# Substitutions in a minibinder against a Clostridium beijerinckii DeoR/GlpR regulator

The starting design is an 81-residue helical minibinder that rests its first two helices against a DeoR/GlpR family DNA-binding transcription regulator from Clostridium beijerinckii. All structures and binding effects here are computed rather than measured, and may be mistaken.

Target sequence: MGKYAAKYVSTNQACFFDVSTTIEALCQCVEDDISIYTHSLDNMEILAEKNCDVHLLGGKLQRKNRFLYGSGTINQIEDIHFDIAFLGAAAISEDGIYVVDFEDSYIKRKVAERSTFVCVIADGEKFFNSSTFKAISFDRIDLLITTKEPPENIEKRMKDSGTVIEIV

Starting binder sequence: HELTEEEKVDIRAKRSILTILMRKVNRIRREEIVDYDELVHINKFLRATKVKNPALIAYRQEIFDLIRELFARHGRQRRAQ

Predicted starting complex, target first:
């Protein structure tokens, strides 16, 4: 999924890279001359070894998932426009993507509002998970990159909302 | 002339981008009032996207033509108040 998603990134674009193990794989594949914004310490650790233009969105540390959050992080996001955002998910249900942590859901929602193109990268097991906080409805998601055909009910809801699904 | 696997992946990725952006432009086109900021950002994204396949270049040009028409409509709406 990460190598495939890298084909959507062009030079001179501002990209947001979300906290997700799936998006860490994307971080491994990025080329030079890309501006990348992230609030993830794990993404930053990977990207710091690359020759891209990396911006860490600062804030309070969420230790469990190693991302930065809070009003300072949100204020930075609200002052940036992203050409493309790559977002993860803990679960995909009939009405959108879900996550475990409230602050994670809030950051995802704010990033989506600031992005021209929203791409969710999630493996097929996420269709069979459940999680607590709704982050984004399908009408805010342009592209899903996944590893399995969605369940028929979820696929219908995604297509009705205009979400394109790509299976890799 | 045969396409490499890398070229096939690039074409598929660029087709998806253009299809999605055409949908967004058509949604804006159906609205009574043009969302200028959204249109500016879509235009910027399209200009930054590298497209090599001739059919996709032509499709991108169709989207640019629609965007130009919508910018003109926005200008008329602003002047007509």
């Amino acid at each position: 999924m990460g190598k495939y998603a890298a084909k959507y990134v062009s030079t001179n674009q501002a990209c947001f890279f979300d906290v997700s193990t799936t998006i860490e794989a994307l971080c491994q594949c990025v080329e030079d001359d890309i501006s990348i914004y992230t609030h993830s310490l794990d993404n930053m650790e990977i990207l710091a070894e690359k020759n891209c233009d990396v911006h860490l969105l600062g804030g309070k540390l969420q230790r469990k998932n190693r991302f930065l959050y809070g009003s300072g992080t949100i204020n930075q996001i609200e002052d940036i426009h992203f050409d493309i955002a790559f977002l993860g998910a803990a679960a995909i249900s009939e009405d959108g993507i879900y996550v475990v942590d409230f602050e994670d859901s809030y950051i995802k929602r704010k990033v989506a509002e600031r992005s021209t193109f929203v791409c969710v990268i999630a493996d097929g097991e996420k269709f069979f998970n459940s999680s607590t906080f709704k982050a984004i409805s399908f009408d805010r998601i342009d592209l899903l990159i996944t590893t399995k055909e969605p369940p028929e009910n979820i696929e219908k809801r995604m297509k009705d909302s205009g979400t394109v699904i790509e299976i890799v | 002339h045969e396409l490499t696997e890398e070229e096939k992946v690039d074409i598929r990725a660029k087709r998806s981008i253009l299809t999605i952006l055409m949908r967004k432009v058509n949604r804006i086109r159906r609205e009574e009032i043009v969302d200028y900021d959204e249109l500016v950002h879509i235009n910027k994204f399209l200009r930054a996207t590298k497209v090599k396949n001739p059919a996709l270049i032509a499709y991108r040009q169709e989207i640019f033509d629609l965007i130009r028409e919508l910018f003109a409509r926005h200008g008329r709406q602003r002047r007509a108040q």

Binder helix 1 supplies most of the interface. Its Glu6, Val9, Ala13, Ser16 and Ile17 line a target helix bearing Tyr4, Lys7 and Tyr8. Farther along, binder Ile20 lies against target Phe117, Asp142 and Val164, while binder Arg23 and Lys24 hydrogen-bond to target loops. From helix 2, binder His41 meets target His81, and binder Phe45 covers target Asp83, Thr116 and Phe117.

Each mutant is made from, and compared with, the current lead, initially the starting design. Substitutions always refer to the binder.

## Tyr59Phe

Tyr59, in helix 3, makes no lasting contact with the target. With the change to Phe, the predicted hold on the target is far looser, and the starting design remains the lead.

The mutant cannot be placed reliably on the target. Only a hydroxyl is removed, which might matter within the binder's own fold, but the interface contacts offer no explanation.

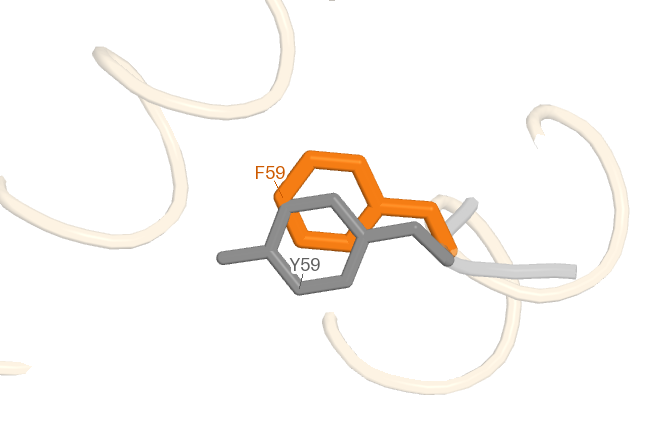
Tyr59Phe, with the old side chain in gray and the new in orange; target residues, blue in close-ups, are too distant to appear here. These views use one predicted model apiece and draw its polar contacts as dashes; the text counts only contacts that most of the models share.

## Val9Leu

Val9, in helix 1, nestles against target Tyr4 and Lys7. The Val9Leu variant is predicted to bind much less strongly and is set aside.

No dependable binding arrangement emerges. Leucine is also hydrophobic but reaches farther, so it may hold the two helices apart where valine lets them meet.

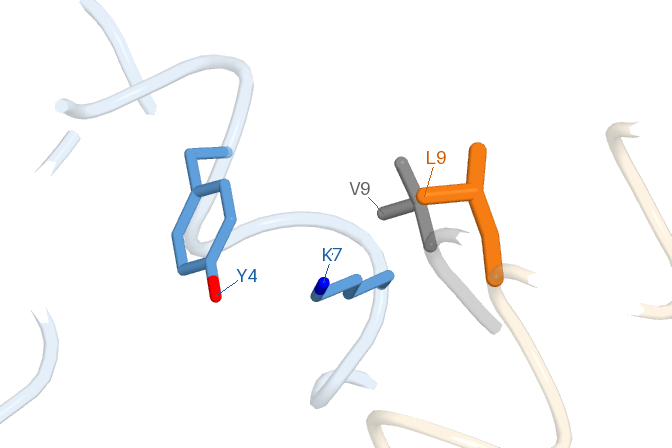
Val9Leu beside target Tyr4 and Lys7.

## Arg23Leu and Phe45Lys

Arg23, in helix 1, hydrogen-bonds to the backbone of target Gly162, and Phe45, in helix 2, covers target Asp83, Thr116 and Phe117. With Leu and Lys in their respective places, predicted binding suffers severely, and neither is kept.

The binder's position becomes uncertain. A leucine side chain cannot donate a hydrogen bond, and lysine replaces a broad ring with a flexible, charged chain. Either could be responsible.

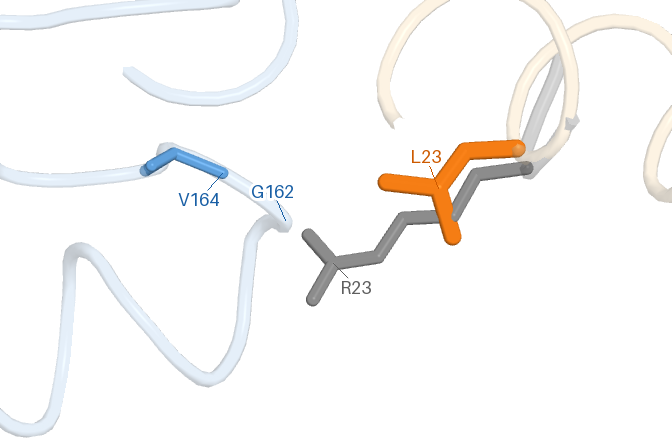
Arg23Leu near target Gly162 and Val164, with the mutant superimposed on the earlier design's pose.

## Ile20Phe

Ile20, in helix 1, sits against target Phe117, Asp142 and Val164. Relative to the current lead, Ile20Phe lowers the computed affinity, so isoleucine stays.

The ring touches target Thr116, Phe117 and Asp142 but not Val164. Binder Ala48 gains contact with target Gln13, while binder Ser16 loses its hydrogen bond to target Glu166 and binder Ile17 leaves target Phe117. The larger side chain probably displaces its neighbors along the helix.

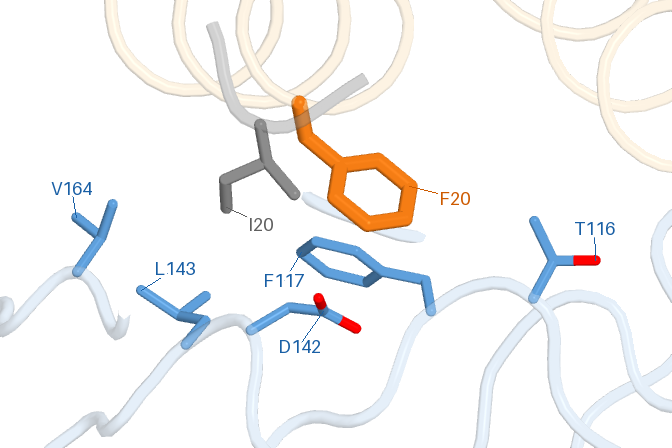
Ile20Phe among target Thr116, Phe117, Asp142, Leu143 and Val164.

## Glu6Asp

Glu6, early in helix 1, forms a salt bridge with target Lys7. Glu6Asp appears favorable to predicted binding, and this mutant becomes the current lead.

Aspartate keeps the same salt bridge. Its shorter chain may give up less freedom on pairing with the lysine, although the contacts alone do not account for the gain.

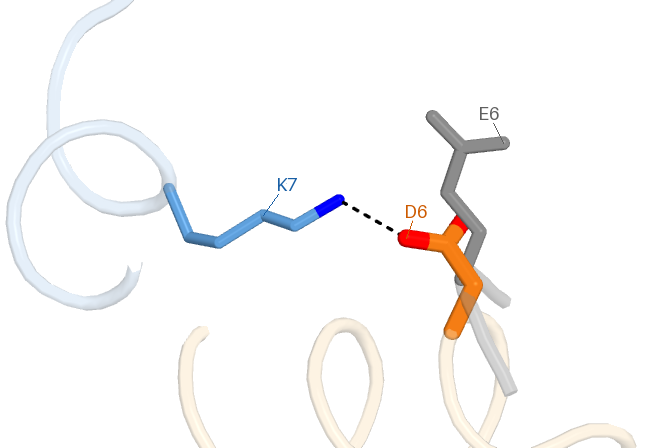
Glu6Asp beside target Lys7.

## Asp6Tyr and Lys24Tyr

Asp6 pairs with target Lys7. Lys24, farther along helix 1, forms a salt bridge with target Asp142 and hydrogen-bonds to the backbone of target Thr116. In the prediction, the double tyrosine mutant looks like a large step backward, and it is dropped.

Tyr6 touches and hydrogen-bonds to Lys7, while Tyr24 does the same with Asp142 and retains the Thr116 bond. New contacts also appear elsewhere, including binder Phe45 with target Ile84. Both salt bridges are gone, however, which suggests that neutral contacts do not make up for charge pairing at one or both sites.

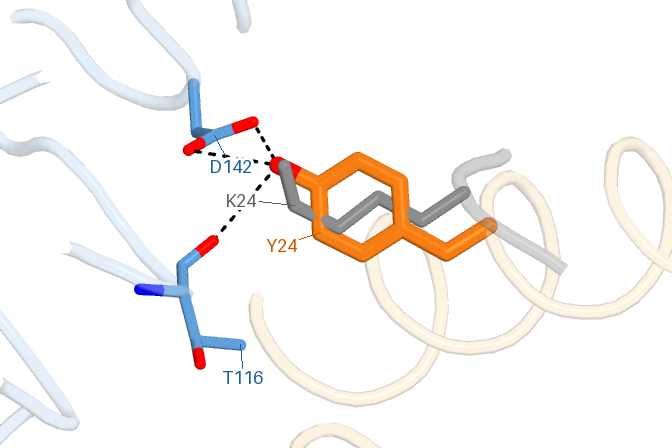
Lys24Tyr beside target Thr116 and Asp142.

## Arg23Gln

In the current lead, Arg23 touches target Gly162, hydrogen-bonds to its backbone and forms a salt bridge with target Asp142. The change to Gln tightens the modelled hold on the target and is carried forward alongside Asp6.

Glutamine keeps the backbone bond without the salt bridge. Elsewhere, binder Arg12 gains a salt bridge with target Glu166, and binder His41 reaches target Thr116. A hydrogen-bond donor seems sufficient here, and the smaller one may let the binder settle more closely.

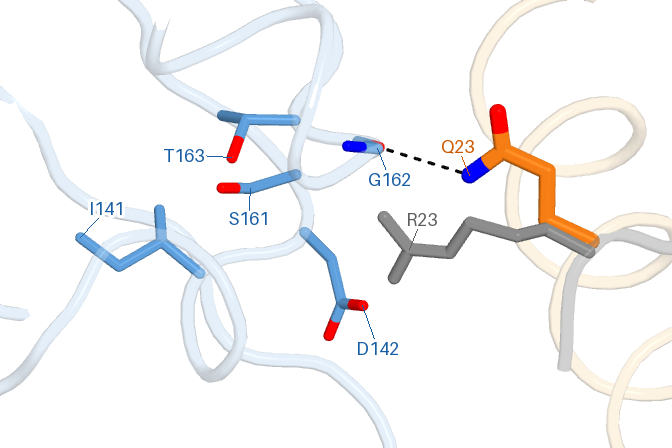
Arg23Gln near target Ile141, Asp142, Ser161, Gly162 and Thr163.

## Ile17Leu

Ile17, in helix 1, contacts target Tyr8 and Phe117. The Ile17Leu variant is expected to bind about as strongly as the current lead and is not adopted.

Leucine retains only Tyr8, and binder Arg12 loses some contact with target Glu166. Meanwhile binder Ala13 reaches target Tyr4 and Lys7, and binder Lys14 hydrogen-bonds to the Lys7 backbone. These shifts plausibly cancel.

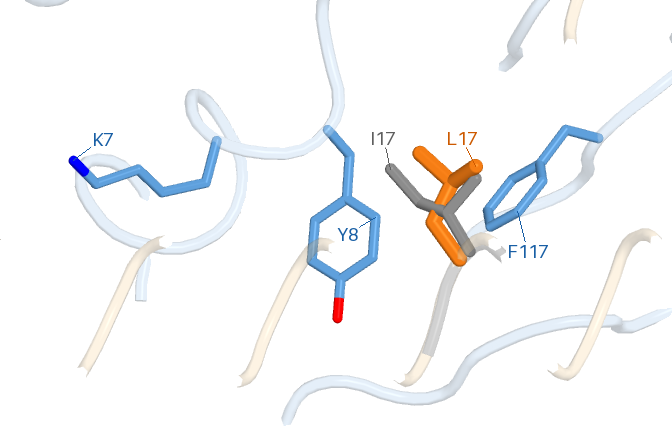
Ile17Leu near target Lys7, Tyr8 and Phe117.

## Lys50Glu

Lys50, in a binder loop, only grazes target Thr11. With Lys50Glu, computed binding is essentially unaffected, and the lead stands.

Glutamate makes no persistent contact. The charge reversal is probably tolerated because this position lies at the margin of the interface.

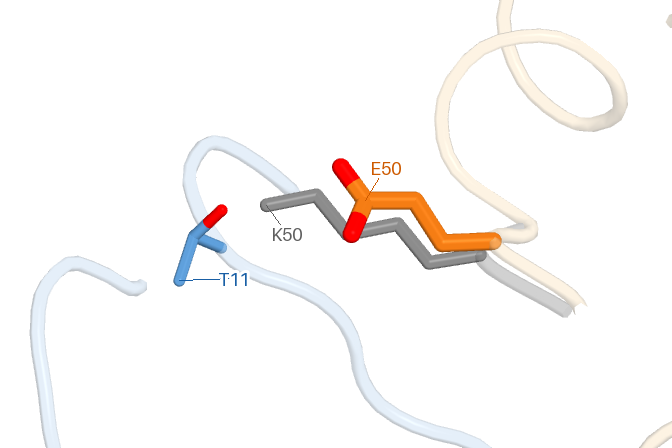
Lys50Glu near target Thr11.

## Asp10Arg

Asp10, in helix 1, is only just within reach of target Lys7. Against the current lead, Asp10Arg leaves predicted affinity near baseline and is not retained.

Arginine lies along Lys7, bringing like charges together. Binder Ala13 also gains contact with Lys7, while binder His41 loses target Thr116. Added packing may offset the repulsion.

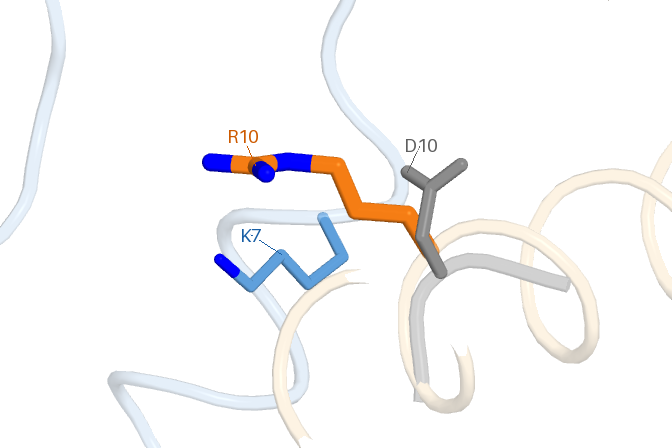
Asp10Arg beside target Lys7.

## Phe45Arg

In the current lead, Phe45 rests on target Asp83 and Phe117. Phe45Arg appears strongly unfavorable to modelled binding, so phenylalanine stays.

The binder adopts a different pose, in which arginine contacts target Thr116, hydrogen-bonds to its backbone and forms a salt bridge with target Asp142. These polar interactions apparently cannot replace the ring's packing against Phe117, a reading consistent with the earlier mutant containing Lys45.

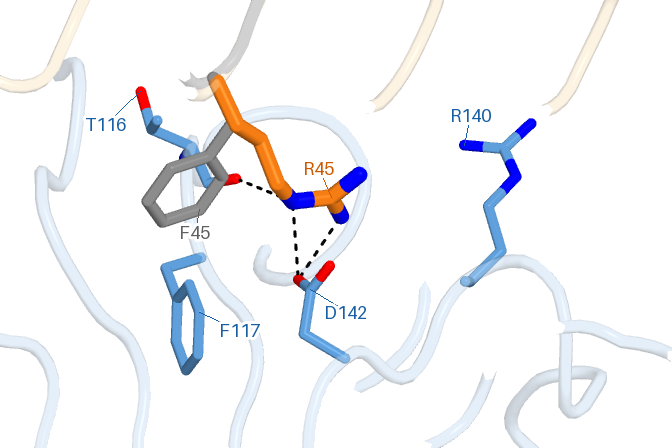
Phe45Arg near target Thr116, Phe117, Arg140 and Asp142, with the previous binder superimposed on the new pose.

## Lys14Arg and Lys50Leu

Lys14, in helix 1, brushes target Lys7, and the loop residue Lys50 brushes target Thr11. The mutant with Arg14 and Leu50 looks like a major setback for predicted binding and is discarded.

Neither new side chain engages the target steadily. Binder His41 loses target Thr116, and the backbone hydrogen bond between binder Ala48 and target Ser10 disappears. Helix 2 may be disturbed indirectly, but the contacts do not reveal which substitution matters.

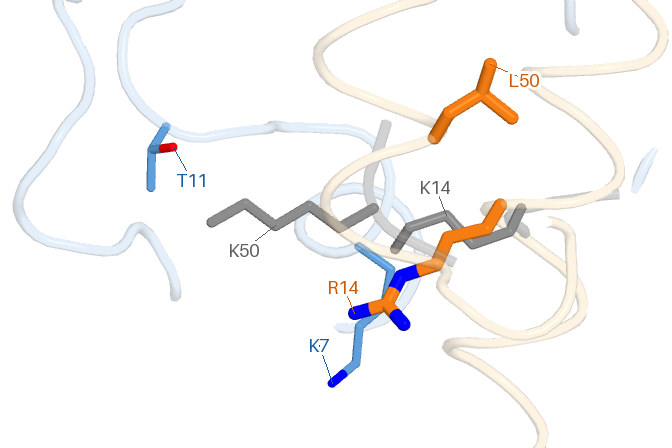
Lys14Arg and Lys50Leu with target Lys7 and Thr11.

## Ser16Val and Gly75Lys

Ser16, in helix 1, touches target Tyr8 and hydrogen-bonds to target Glu166, whereas Gly75, in helix 3, has no stable target contact. With the changes to Val and Lys, the predicted hold is tighter, and both enter the current lead.

Valine gives up the hydrogen bond but fits against target Tyr8, Leu143 and Glu166. Binder Arg12 loses some packing with Glu166, and binder Ile17 leaves target Phe117. Lys75 stays clear of the target. Valine may fill a partly hydrophobic site better, and replacing glycine may stabilize helix 3; the two effects are not separated.

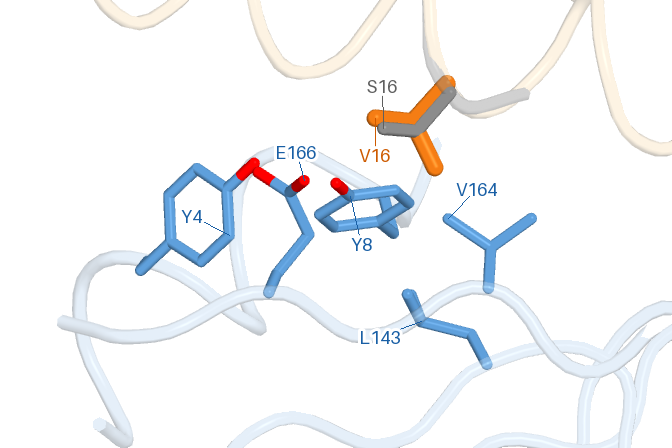
Ser16Val among target Tyr4, Tyr8, Leu143, Val164 and Glu166.

## Arg12Tyr and Phe45Ile

Arg12, in helix 1, touches target Tyr4, pairs with target Glu166 and hydrogen-bonds to the backbone of target Ile167. Phe45 lies on target Asp83 and Phe117. The variant with Tyr12 and Ile45 is predicted to bind less strongly, leaving the lead unchanged.

Tyr12 merely leans on Glu166, and Ile45 contacts Asp83 and Thr116 but misses Phe117. Binder Lys44 gains packing with Asp83, while binder Val16 loses Glu166. The cost could come from arginine's lost polar bonds, the missing ring at position 45, or both.

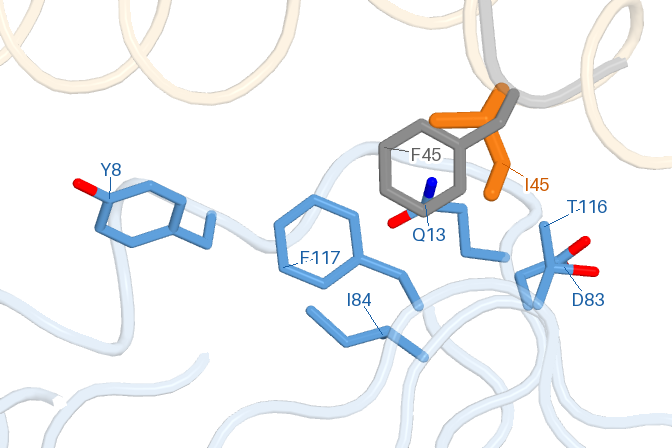
Phe45Ile with target Tyr8, Gln13, Asp83, Ile84, Thr116 and Phe117.

## Lys44His

Lys44, in helix 2, forms a salt bridge with target Asp83. With Lys44His, predicted binding is about the same, and lysine is retained.

Histidine only skims target Asn12 and Asp83. The lost salt bridge therefore seems to contribute little, perhaps because water competes for it.

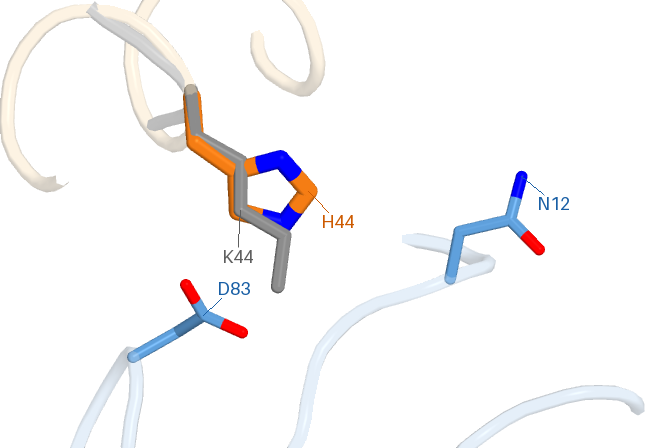
Lys44His near target Asn12 and Asp83.

## The final design

The best design overall carries Glu6Asp, Ser16Val, Arg23Gln and Gly75Lys. It is predicted to bind far better than the starting design, with a confidently modelled interface.

Final binder sequence: HELTEDEKVDIRAKRVILTILMQKVNRIRREEIVDYDELVHINKFLRATKVKNPALIAYRQEIFDLIRELFARHKRQRRAQ

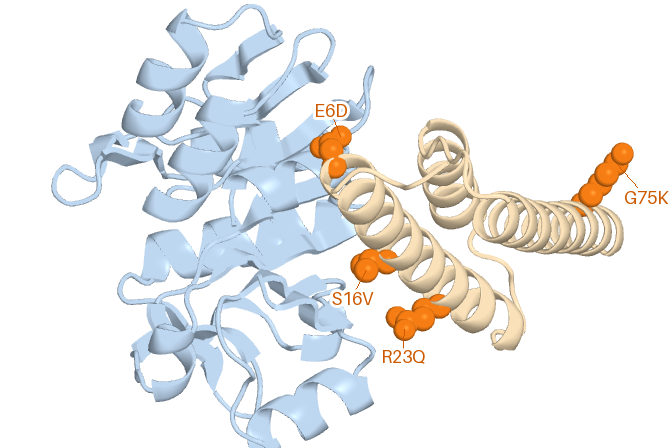
The final complex, with the target in pale blue, the binder in pale orange and the side chains that differ from the start as orange spheres.

## What the predictions favor

Along binder helix 1, the predictions favor compact nonpolar side chains: Val9 and Ala13 against the target's Tyr4 to Tyr8 stretch, Val16 beside target Tyr8 and Leu143, and Ile20 against target Phe117 and Val164. Position 17 accepts isoleucine or leucine. On helix 2, phenylalanine is preferred at 45, facing target Phe117.

Around this core, the favored design pairs binder Asp6 with target Lys7, Arg12 with target Glu166 and Lys24 with target Asp142, while binder Gln23 bonds to the target Gly162 backbone. Support for Arg12, Val16 and Lys24 comes from paired substitutions and is less direct. Binder positions 10, 44 and 50 each tolerate a change of charge.

The predictions argue against extra bulk at binder positions 9 and 20, positive charge at 45, and trading both salt bridges at 6 and 24 for tyrosines. They also favor keeping binder Tyr59, even though it makes no steady contact with the target.